Antibody Fv design against a Robinsoniella HPr domain-containing protein

Target, the HPr domain-containing protein from Robinsoniella: MKRFTCTFSSVEDILAFVDRAEKCDYNIDVKYDHVLVDGKSIMGLVSLGIEKTVEIICYSDLAVAETLVPGAIAA

Starting Fv, numbered sequentially along each chain: VH: QVQLQESGPGLVKPSETLSLTCTVSGFSGSLLFISWIRQPPGKGLEWIGYIVTAGLAKFHSPLKSRVTISVDTSKNQFSLKLSSVTAADTAVYYCAKVGEEYDPRIGLYRVFDYWGQGTLVTVSS VL: DIQMTQSPSSLSASVGDRVTITCRASENIRKLLAWYQQKQGKAPKLLLYAASRLQDGVPSRFSGSGSGTDYTLTISSLQPEDFATYFCQHARYSPYTFGQGTKLEIK

Modelled complex:
């Protein structure tokens, strides 16, 4: 299991994230406050919203933040 | 129940723009996830792209330069525009609701759970 | 892009027959596969999702199986209303491509 944080600055960022998440063989959750959404769910992530720091939870020890958010700087 | 209906002209001249509208009714939520799919006569199904009510869309790469998908959120109306059409664009055009479904073993996946009746667009001089 | 290949392209069978249609993906799709039925002049109808889950309202004579790259739709006892074209479709990642279809004709 790997965890990292990121911020979706736009809905375009959400679509790009989902595009990459769909290709991952492992499950991904996105957490904000008390809410957990599936990281491959366009509807879930759009409902969660933008300009929030979220926790990305990848259910694989092989997960790397840059796979999901290219150019991301780890916090 | 959710119903989808395509509308638009049945005949379009080569080099012009094909323009279709999908109207969604029977839906009470705030977000819709809609795909456009086409089927040339006697041929298989081709996914064109999708849009979410938030106004962002993704397209199949071969069509990307010619396709616009947009939404009028006040009317639950989704539009498809395909520019510079040729006879190869003659097809039945469907809009379909995308459902996001969950299976405990495989996780989240998408299906086209509700389809419009389809509308034939013929590209001819 | 993931390519989906159906086999056979067409087949004829009698009422009561057991019918099997095969779908092969060019890469592992992890059971992210749906089956659709399309009757002449009509829109496709979702039959199965997640490779083996029946959509509500679909008769139990329809079943699906498979994993990895190879998937199968089975009709256990063919009925006259099952005359149609059947499509598989992967949902692994976009573009969500369809198989070329299998036309089922009743003898």
């Amino acid at each position: 299991m790997k965890r990292f944080t990121c911020t979706f600055s736009s809905v375009e960022d959400i679509l790009a994230f989902v595009d990459r998440a769909e290709k991952c063989d492992y499950n991904i959750d996105v957490k904000y406050d008390h809410v957990l959404v599936d990281g491959k769910s366009i509807m879930g992530l759009v409902s969660l919203g933008i300009e929030k720091t979220v926790e990305i939870i990848c259910y694989s020890d092989l997960a790397v933040a840059e796979t999901l958010v290219p150019g991301a700087i780890a916090a | 129940q959710v119903q989808l209906q395509e509308s638009g002209p049945g005949l379009v001249k080569p080099s012009e723009t094909l323009s279709l509208t999908c109207t969604v009714s029977g839906f009470s939520g705030s977000l819709l996830f809609i795909s456009w799919i086409r089927q040339p006569p006697g041929k298989g199904l081709e996914w064109i792209g999708y849009i979410v009510t938030a106004g962002l869309a993704k397209f199949h790469s071969p069509l990307k330069s010619r396709v616009t998908i947009s939404v009028d959120t006040s009317k639950n109306q989704f539009s498809l525009k395909l520019s510079s059409v040729t006879a190869a664009d003659t097809a039945v055009y469907y809009c379909a609701k995308v459902g996001e479904e969950y299976d405990p073993r495989i996780g989240l996946y998408r299906v086209f759970d509700y389809w419009g009746q389809g509308t034939l667009v013929t590209v001819s001089s | 892009d993931i390519q989906m290949t159906q086999s056979p392209s067409s087949l004829s069978a009698s009422v009561g027959d057991r019918v099997t249609i095969t779908c092969r993906a060019s890469e592992n799709i992890r059971k992210l596969l749906a089956w659709y039925q399309q009757k002449q002049g009509k829109a496709p109808k979702l039959l199965l999702y997640a490779a083996s889950r029946l959509q509500d309202g679909v008769p139990s004579r329809f079943s699906g199986s498979g994993s990895g790259t190879d998937y199968t739709l089975t009709i256990s006892s063919l009925q006259p209303e099952d005359f149609a074209t059947y499509f598989c479709q992967h949902a692994r990642y976009s573009p969500y491509t369809f198989g070329q279809g299998t036309k089922l004709e009743i003898k």

All structures and outcomes here were computed predictions, not laboratory measurements.

Candidate 1. The swaps were heavy Phe33→Ile and Leu108→Ser. Phe33 had rested against target Ile42 and Met43, and Leu108 against target Asp38, Lys40 and Ser41. With both in place, the binder was predicted to bind better, and it became the working design. Ile33 kept the same partners, while Ser108 added side-chain and backbone hydrogen bonds to Asp38, and its loop gained backbone bonds to target Asn27. A small hydroxyl probably suited this polar patch, though neither swap was tried alone.

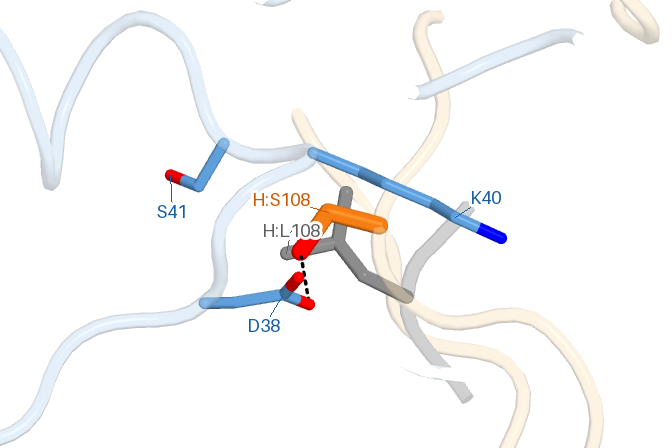
Heavy Leu108→Ser (old side chain gray, new orange) beside target Asp38, Lys40 and Ser41 (blue). Each close-up shows one of several predicted models, with close polar atoms joined by dashes; the text follows the consensus of the predictions, so the two can differ.

Candidate 2. Heavy Ser108→Asp replaced the hydrogen-bond partner of target Asp38. The variant was predicted to bind far less strongly than the working design. The pose changed, leaving Asp108 only grazing target Met43 and Gly44. Repulsion from Asp38 was the likely cause.

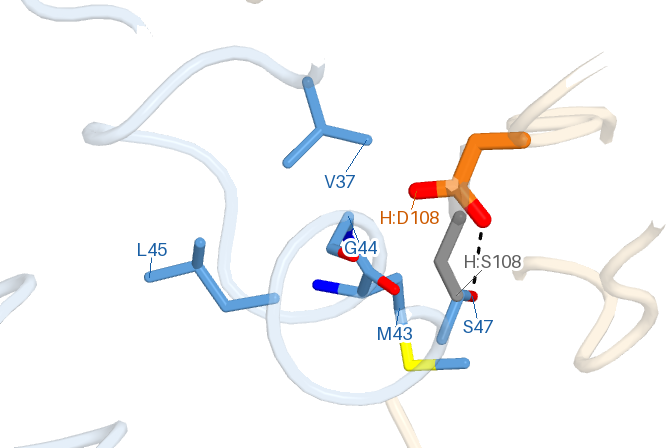
Heavy Ser108→Asp near target Met43 and Gly44, with the old binder laid onto the new pose.

Candidate 3. Heavy Arg110→Tyr changed a residue that formed a salt bridge with target Glu22, bonded to the Lys40 backbone and lay against Ile42. With this swap, predicted affinity fell. Tyr110 hydrogen-bonded to the backbone of both Lys40 and Ile42 but lost the salt bridge, suggesting that positive charge mattered more than an extra hydrogen bond.

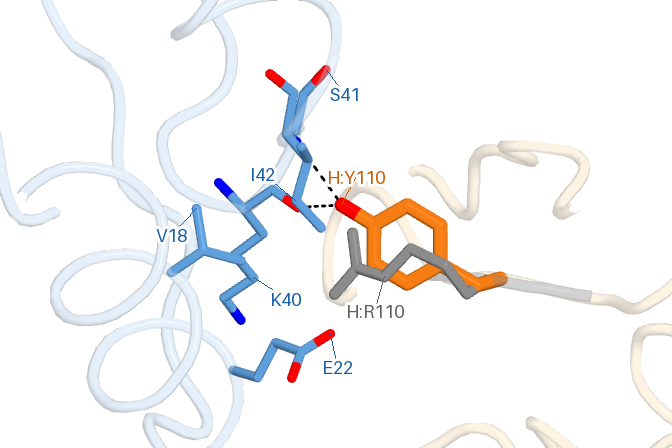
Heavy Arg110→Tyr with target Glu22, Lys40 and Ile42.

Candidate 4. Heavy Ile33→Thr and Phe59→Ser replaced residues touching target Ile42 and Met43, and target Leu15, respectively. Modelled affinity after these swaps was reduced. Neither new residue held a steady contact, probably because small polar side chains covered these hydrophobic surfaces poorly.

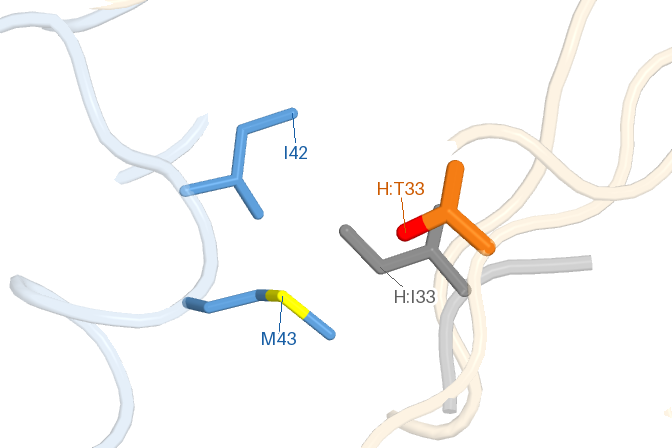
Heavy Ile33→Thr with target Ile42 and Met43.

Candidate 5. Heavy Arg110→Glu came with light Tyr93→Thr and Tyr96→His. All three original residues had contacted target Glu22, and Tyr93 also met Lys23. With these in place, the binder was expected to bind far worse. No reliable pose emerged. Placing an acid by Glu22 was a plausible cause, but the loss of the tyrosines could also have contributed.

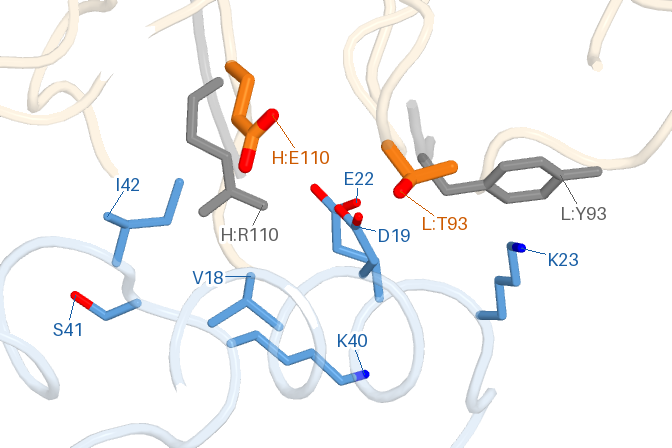
Heavy Arg110→Glu and light Tyr93→Thr near target Glu22 and Lys23, with the variant laid onto the earlier pose.

Candidate 6. The swaps were heavy Pro104→Tyr, heavy Ser108→Arg and light Ser94→Ile. The old residues had hydrogen-bonded to the target at Asn27, at Asp38, and at Asp19 and Glu22, respectively. The variant appeared, in the prediction, to bind less strongly than the working design. All those bonds disappeared, as did backbone bonds from heavy Ile106 and Gly107, and Arg108 formed no salt bridge with Asp38. The bulkier residues may have disturbed the loop's fit.

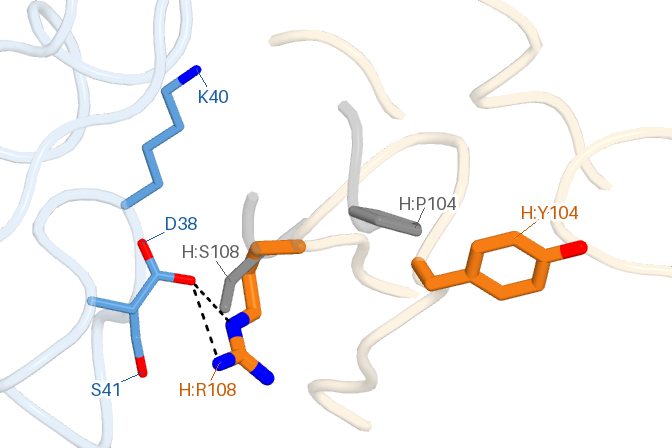
Heavy Ser108→Arg and Pro104→Tyr with target Asp38, Lys40 and Ser41.

Candidate 7. Heavy Ala54→Thr and Glu100→Gln came with light Ser94→Leu. Ala54 had skimmed target Val11 and Val46, Glu100 had bonded to target Ser41 and the backbone of Ile42 and Met43, and Ser94 to target Asp19 and Glu22. With these swaps, computed affinity fell sharply. The binder could not be placed with confidence. An amide may have been a poor substitute for a carboxylate facing backbone NH groups, though that swap was not isolated.

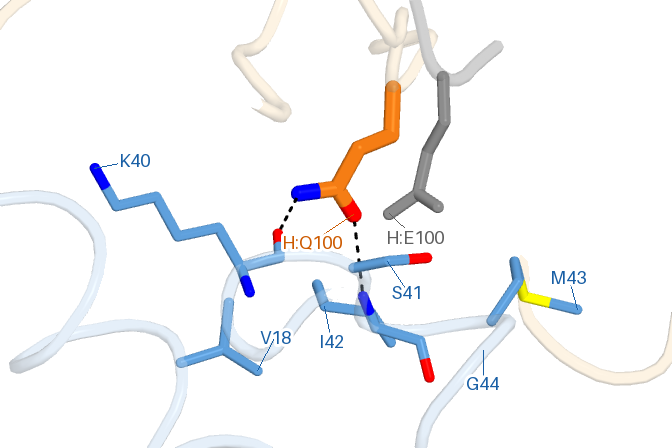
Heavy Glu100→Gln with target Ser41, Ile42 and Met43.

Candidate 8. Light Arg30→Lys altered a residue that held target Asp25 by a salt bridge and a bond to its backbone. Predicted affinity afterwards was essentially unchanged. Lys30 only brushed Asp25, suggesting that those contacts contributed little.

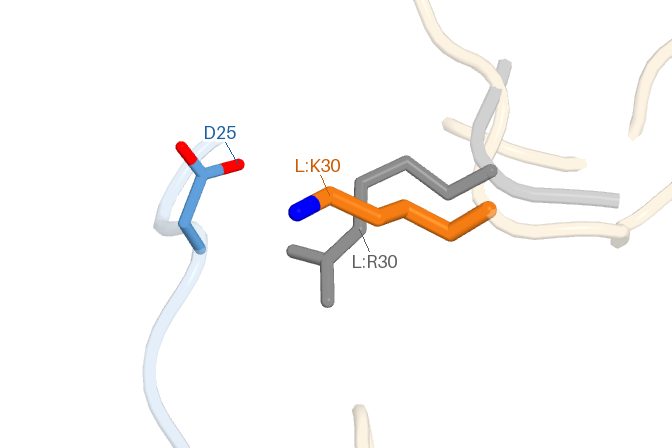
Light Arg30→Lys with target Asp25.

Candidate 9. Light Arg30→Ala removed the same partner of target Asp25, along with its charge. With alanine in place, the binder was expected to bind about the same. Ala30 made no lasting contact, and light Arg92 also lost its salt bridge to Asp25, so charge pairing there seemed dispensable.

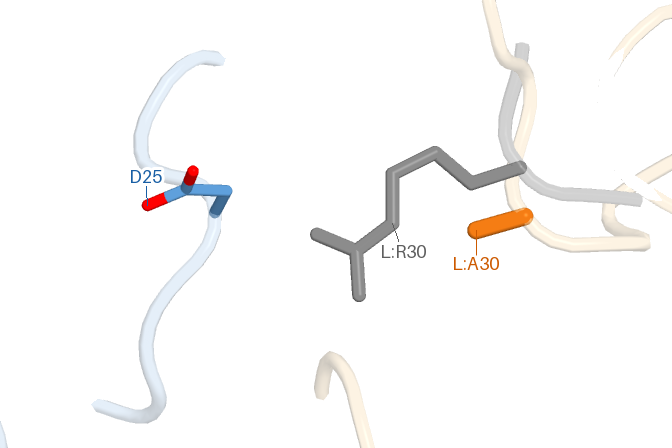
Light Arg30→Ala with target Asp25.

Candidate 10. Heavy Leu56→Ala shortened a residue that had no stable target contact in the working design. The variant was predicted to bind more strongly and became the working design. Ala56 nestled against target Val11, Glu12 and Leu15, although heavy Ile106 and Gly107 lost their bonds to target Asn27. The methyl group probably let its loop sit closer to the helix.

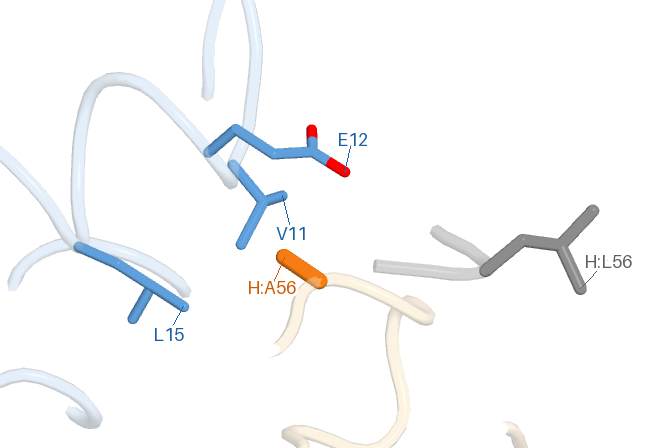
Heavy Leu56→Ala by target Val11, Glu12 and Leu15, with the old binder laid onto the new pose.

Candidate 11. The swaps were heavy Arg105→Glu, Ile106→Val and Arg110→Lys. Arg105 had grazed target Asp25 and Asn27, Ile106 had bonded through its backbone to target Lys40, and Arg110 had engaged target Glu22, Lys40 and Ile42. With all three, modelled affinity rose, and they were carried into the working design. Glu105 remained peripheral, Val106 kept the backbone bond, and Lys110 retained only the Glu22 salt bridge. The contacts did not explain the gain.

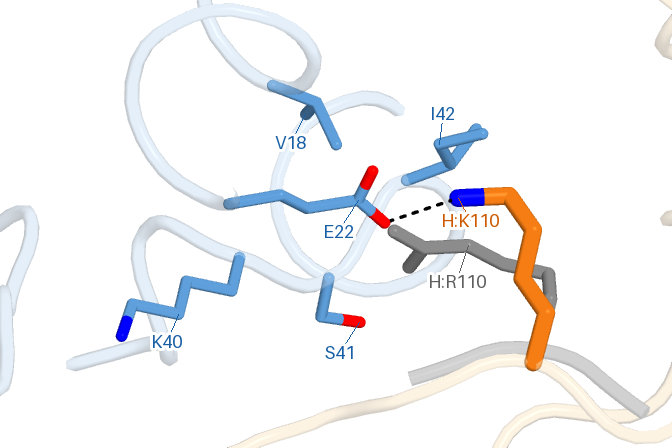
Heavy Arg110→Lys with target Glu22, Lys40 and Ile42.

Candidate 12. Heavy Ala56→Tyr came with light Arg92→Trp and Tyr93→Gln. Ala56 had touched target Val11, Glu12 and Leu15. Both light residues had met target Glu22 and Lys23, with Arg92 bonding to their backbone and pairing with Asp25. Predicted affinity after these swaps was greatly reduced. Tyr56 reached only Glu12 and Trp92 made glancing contact, though Gln93 gained a bond to the Glu22 backbone. The large rings probably fitted poorly.

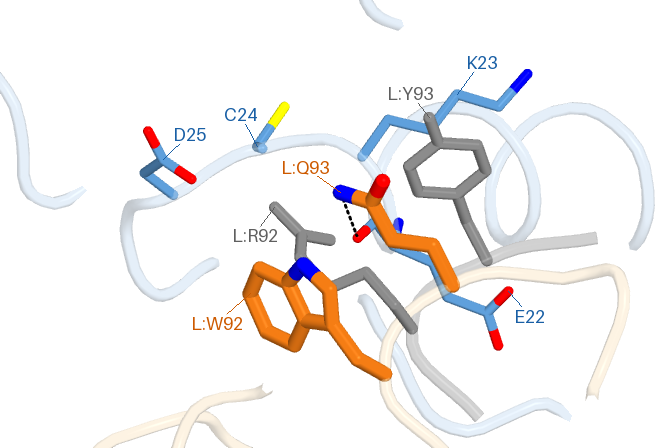
Light Arg92→Trp and Tyr93→Gln with target Glu22, Lys23 and Asp25.

Candidate 13. The swaps were light Arg30→Tyr, Arg92→Gln and Ser94→Pro. Both arginines had contacted target Asp25, Arg92 had also bonded to the backbone of target Glu22 and Lys23, and Ser94 to target Asp19. With these in place, the binder was expected to bind far worse. Tyr30 still lay against Asp25, but Gln92 and Pro94 hardly reached the target. Since light position 30 had tolerated other changes, the hydrogen bonds lost at 92 and 94 were the likelier cause.

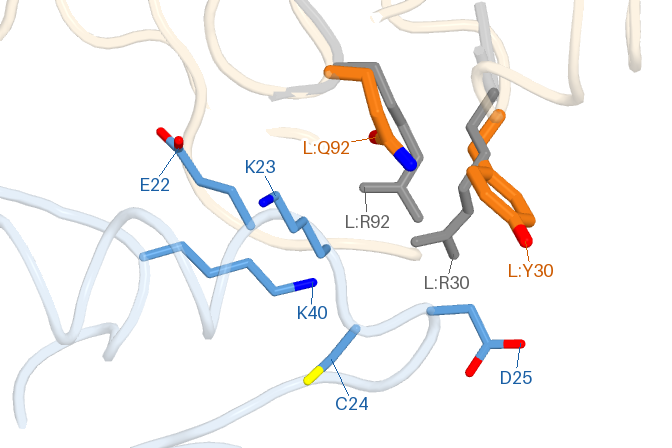
Light Arg92→Gln and Arg30→Tyr with target Glu22, Lys23 and Asp25.

Candidate 14. Heavy Tyr50→Phe and Lys58→Leu changed a ring resting on target Leu15 and Ile42 and a salt-bridge partner of target Asp19. The variant was predicted to bind about as strongly as the working design and was not kept. Phe50 preserved the packing and Leu58 still touched Asp19, so neither the hydroxyl nor the salt bridge seemed essential.

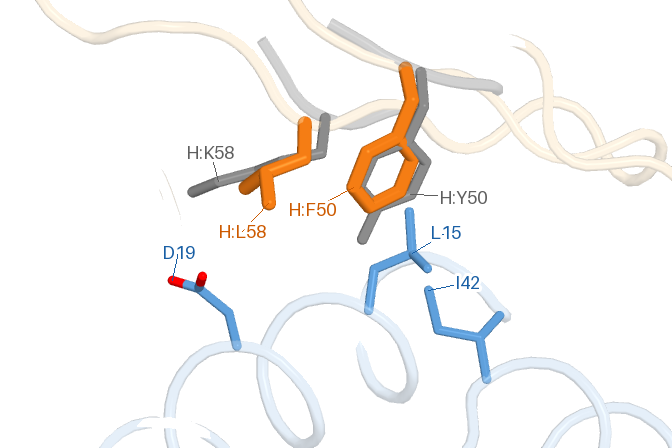
Heavy Tyr50→Phe and Lys58→Leu with target Leu15, Asp19 and Ile42.

Candidate 15. Heavy Ile33→Phe and Ser108→Leu restored two starting residues, alongside light Ser94→Ile. Ile33 had touched target Ile42 and Met43, while the serines had bonded to target Asp38 and Asp19, respectively. With these swaps, computed affinity fell. Phe33 kept the same partners, but both serines' bonds vanished, as did backbone bonds from heavy Pro104 and Val106. Those polar losses probably accounted for the decline.

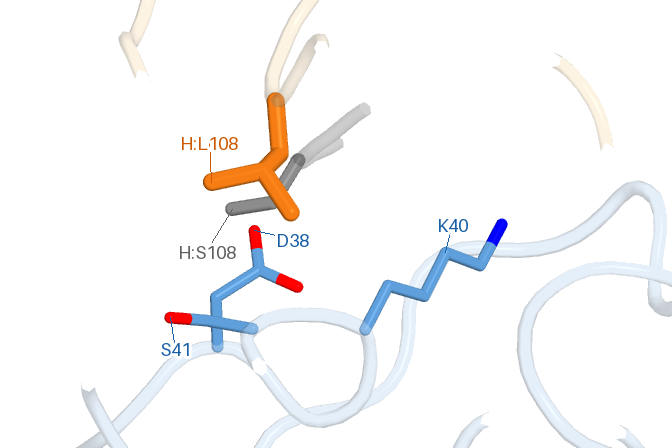
Heavy Ser108→Leu with target Asp38, Lys40 and Ser41.

The best design was candidate 11, predicted to bind far better than the start, with a confidently modelled interface. It carried heavy Phe33→Ile, Leu56→Ala, Arg105→Glu, Ile106→Val, Leu108→Ser and Arg110→Lys.

Final sequence: VH: QVQLQESGPGLVKPSETLSLTCTVSGFSGSLLIISWIRQPPGKGLEWIGYIVTAGAAKFHSPLKSRVTISVDTSKNQFSLKLSSVTAADTAVYYCAKVGEEYDPEVGSYKVFDYWGQGTLVTVSS VL: DIQMTQSPSSLSASVGDRVTITCRASENIRKLLAWYQQKQGKAPKLLLYAASRLQDGVPSRFSGSGSGTDYTLTISSLQPEDFATYFCQHARYSPYTFGQGTKLEIK

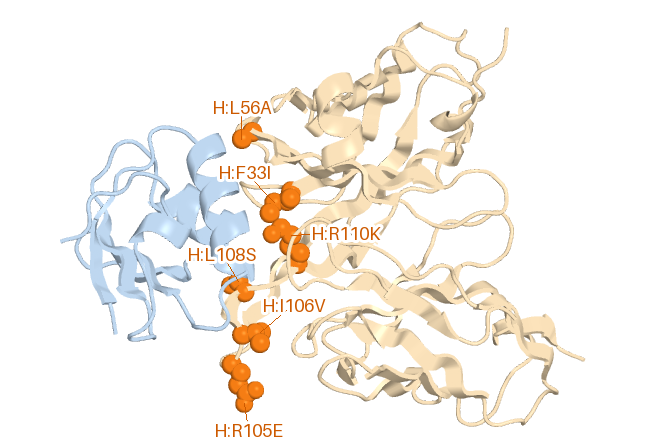
The final complex, with the target pale blue, the binder pale orange and side chains that differ from the start as orange spheres.

For this target, the predictions favored hydrophobic cover of Ile42, Met43 and Leu15, supplied by heavy Leu31, Ile33 and an aromatic ring at heavy 50. Single swaps supported a small residue at heavy 56 against the target's Val11–Leu15 helix, a positive charge at heavy 110 for target Glu22, and serine over aspartate at heavy 108 by target Asp38. Combined swaps suggested, less firmly, keeping heavy Glu100 on target Ser41–Met43, and light Arg92, Tyr93, Ser94 and Tyr96 around target Asp19, Glu22 and Lys23. Light 30 and heavy 58 appeared tolerant of change. The predictions disfavored acids facing target Asp38 or Glu22, bulky replacements for the hydrogen-bonding serines, and small polar residues over the hydrophobic patch.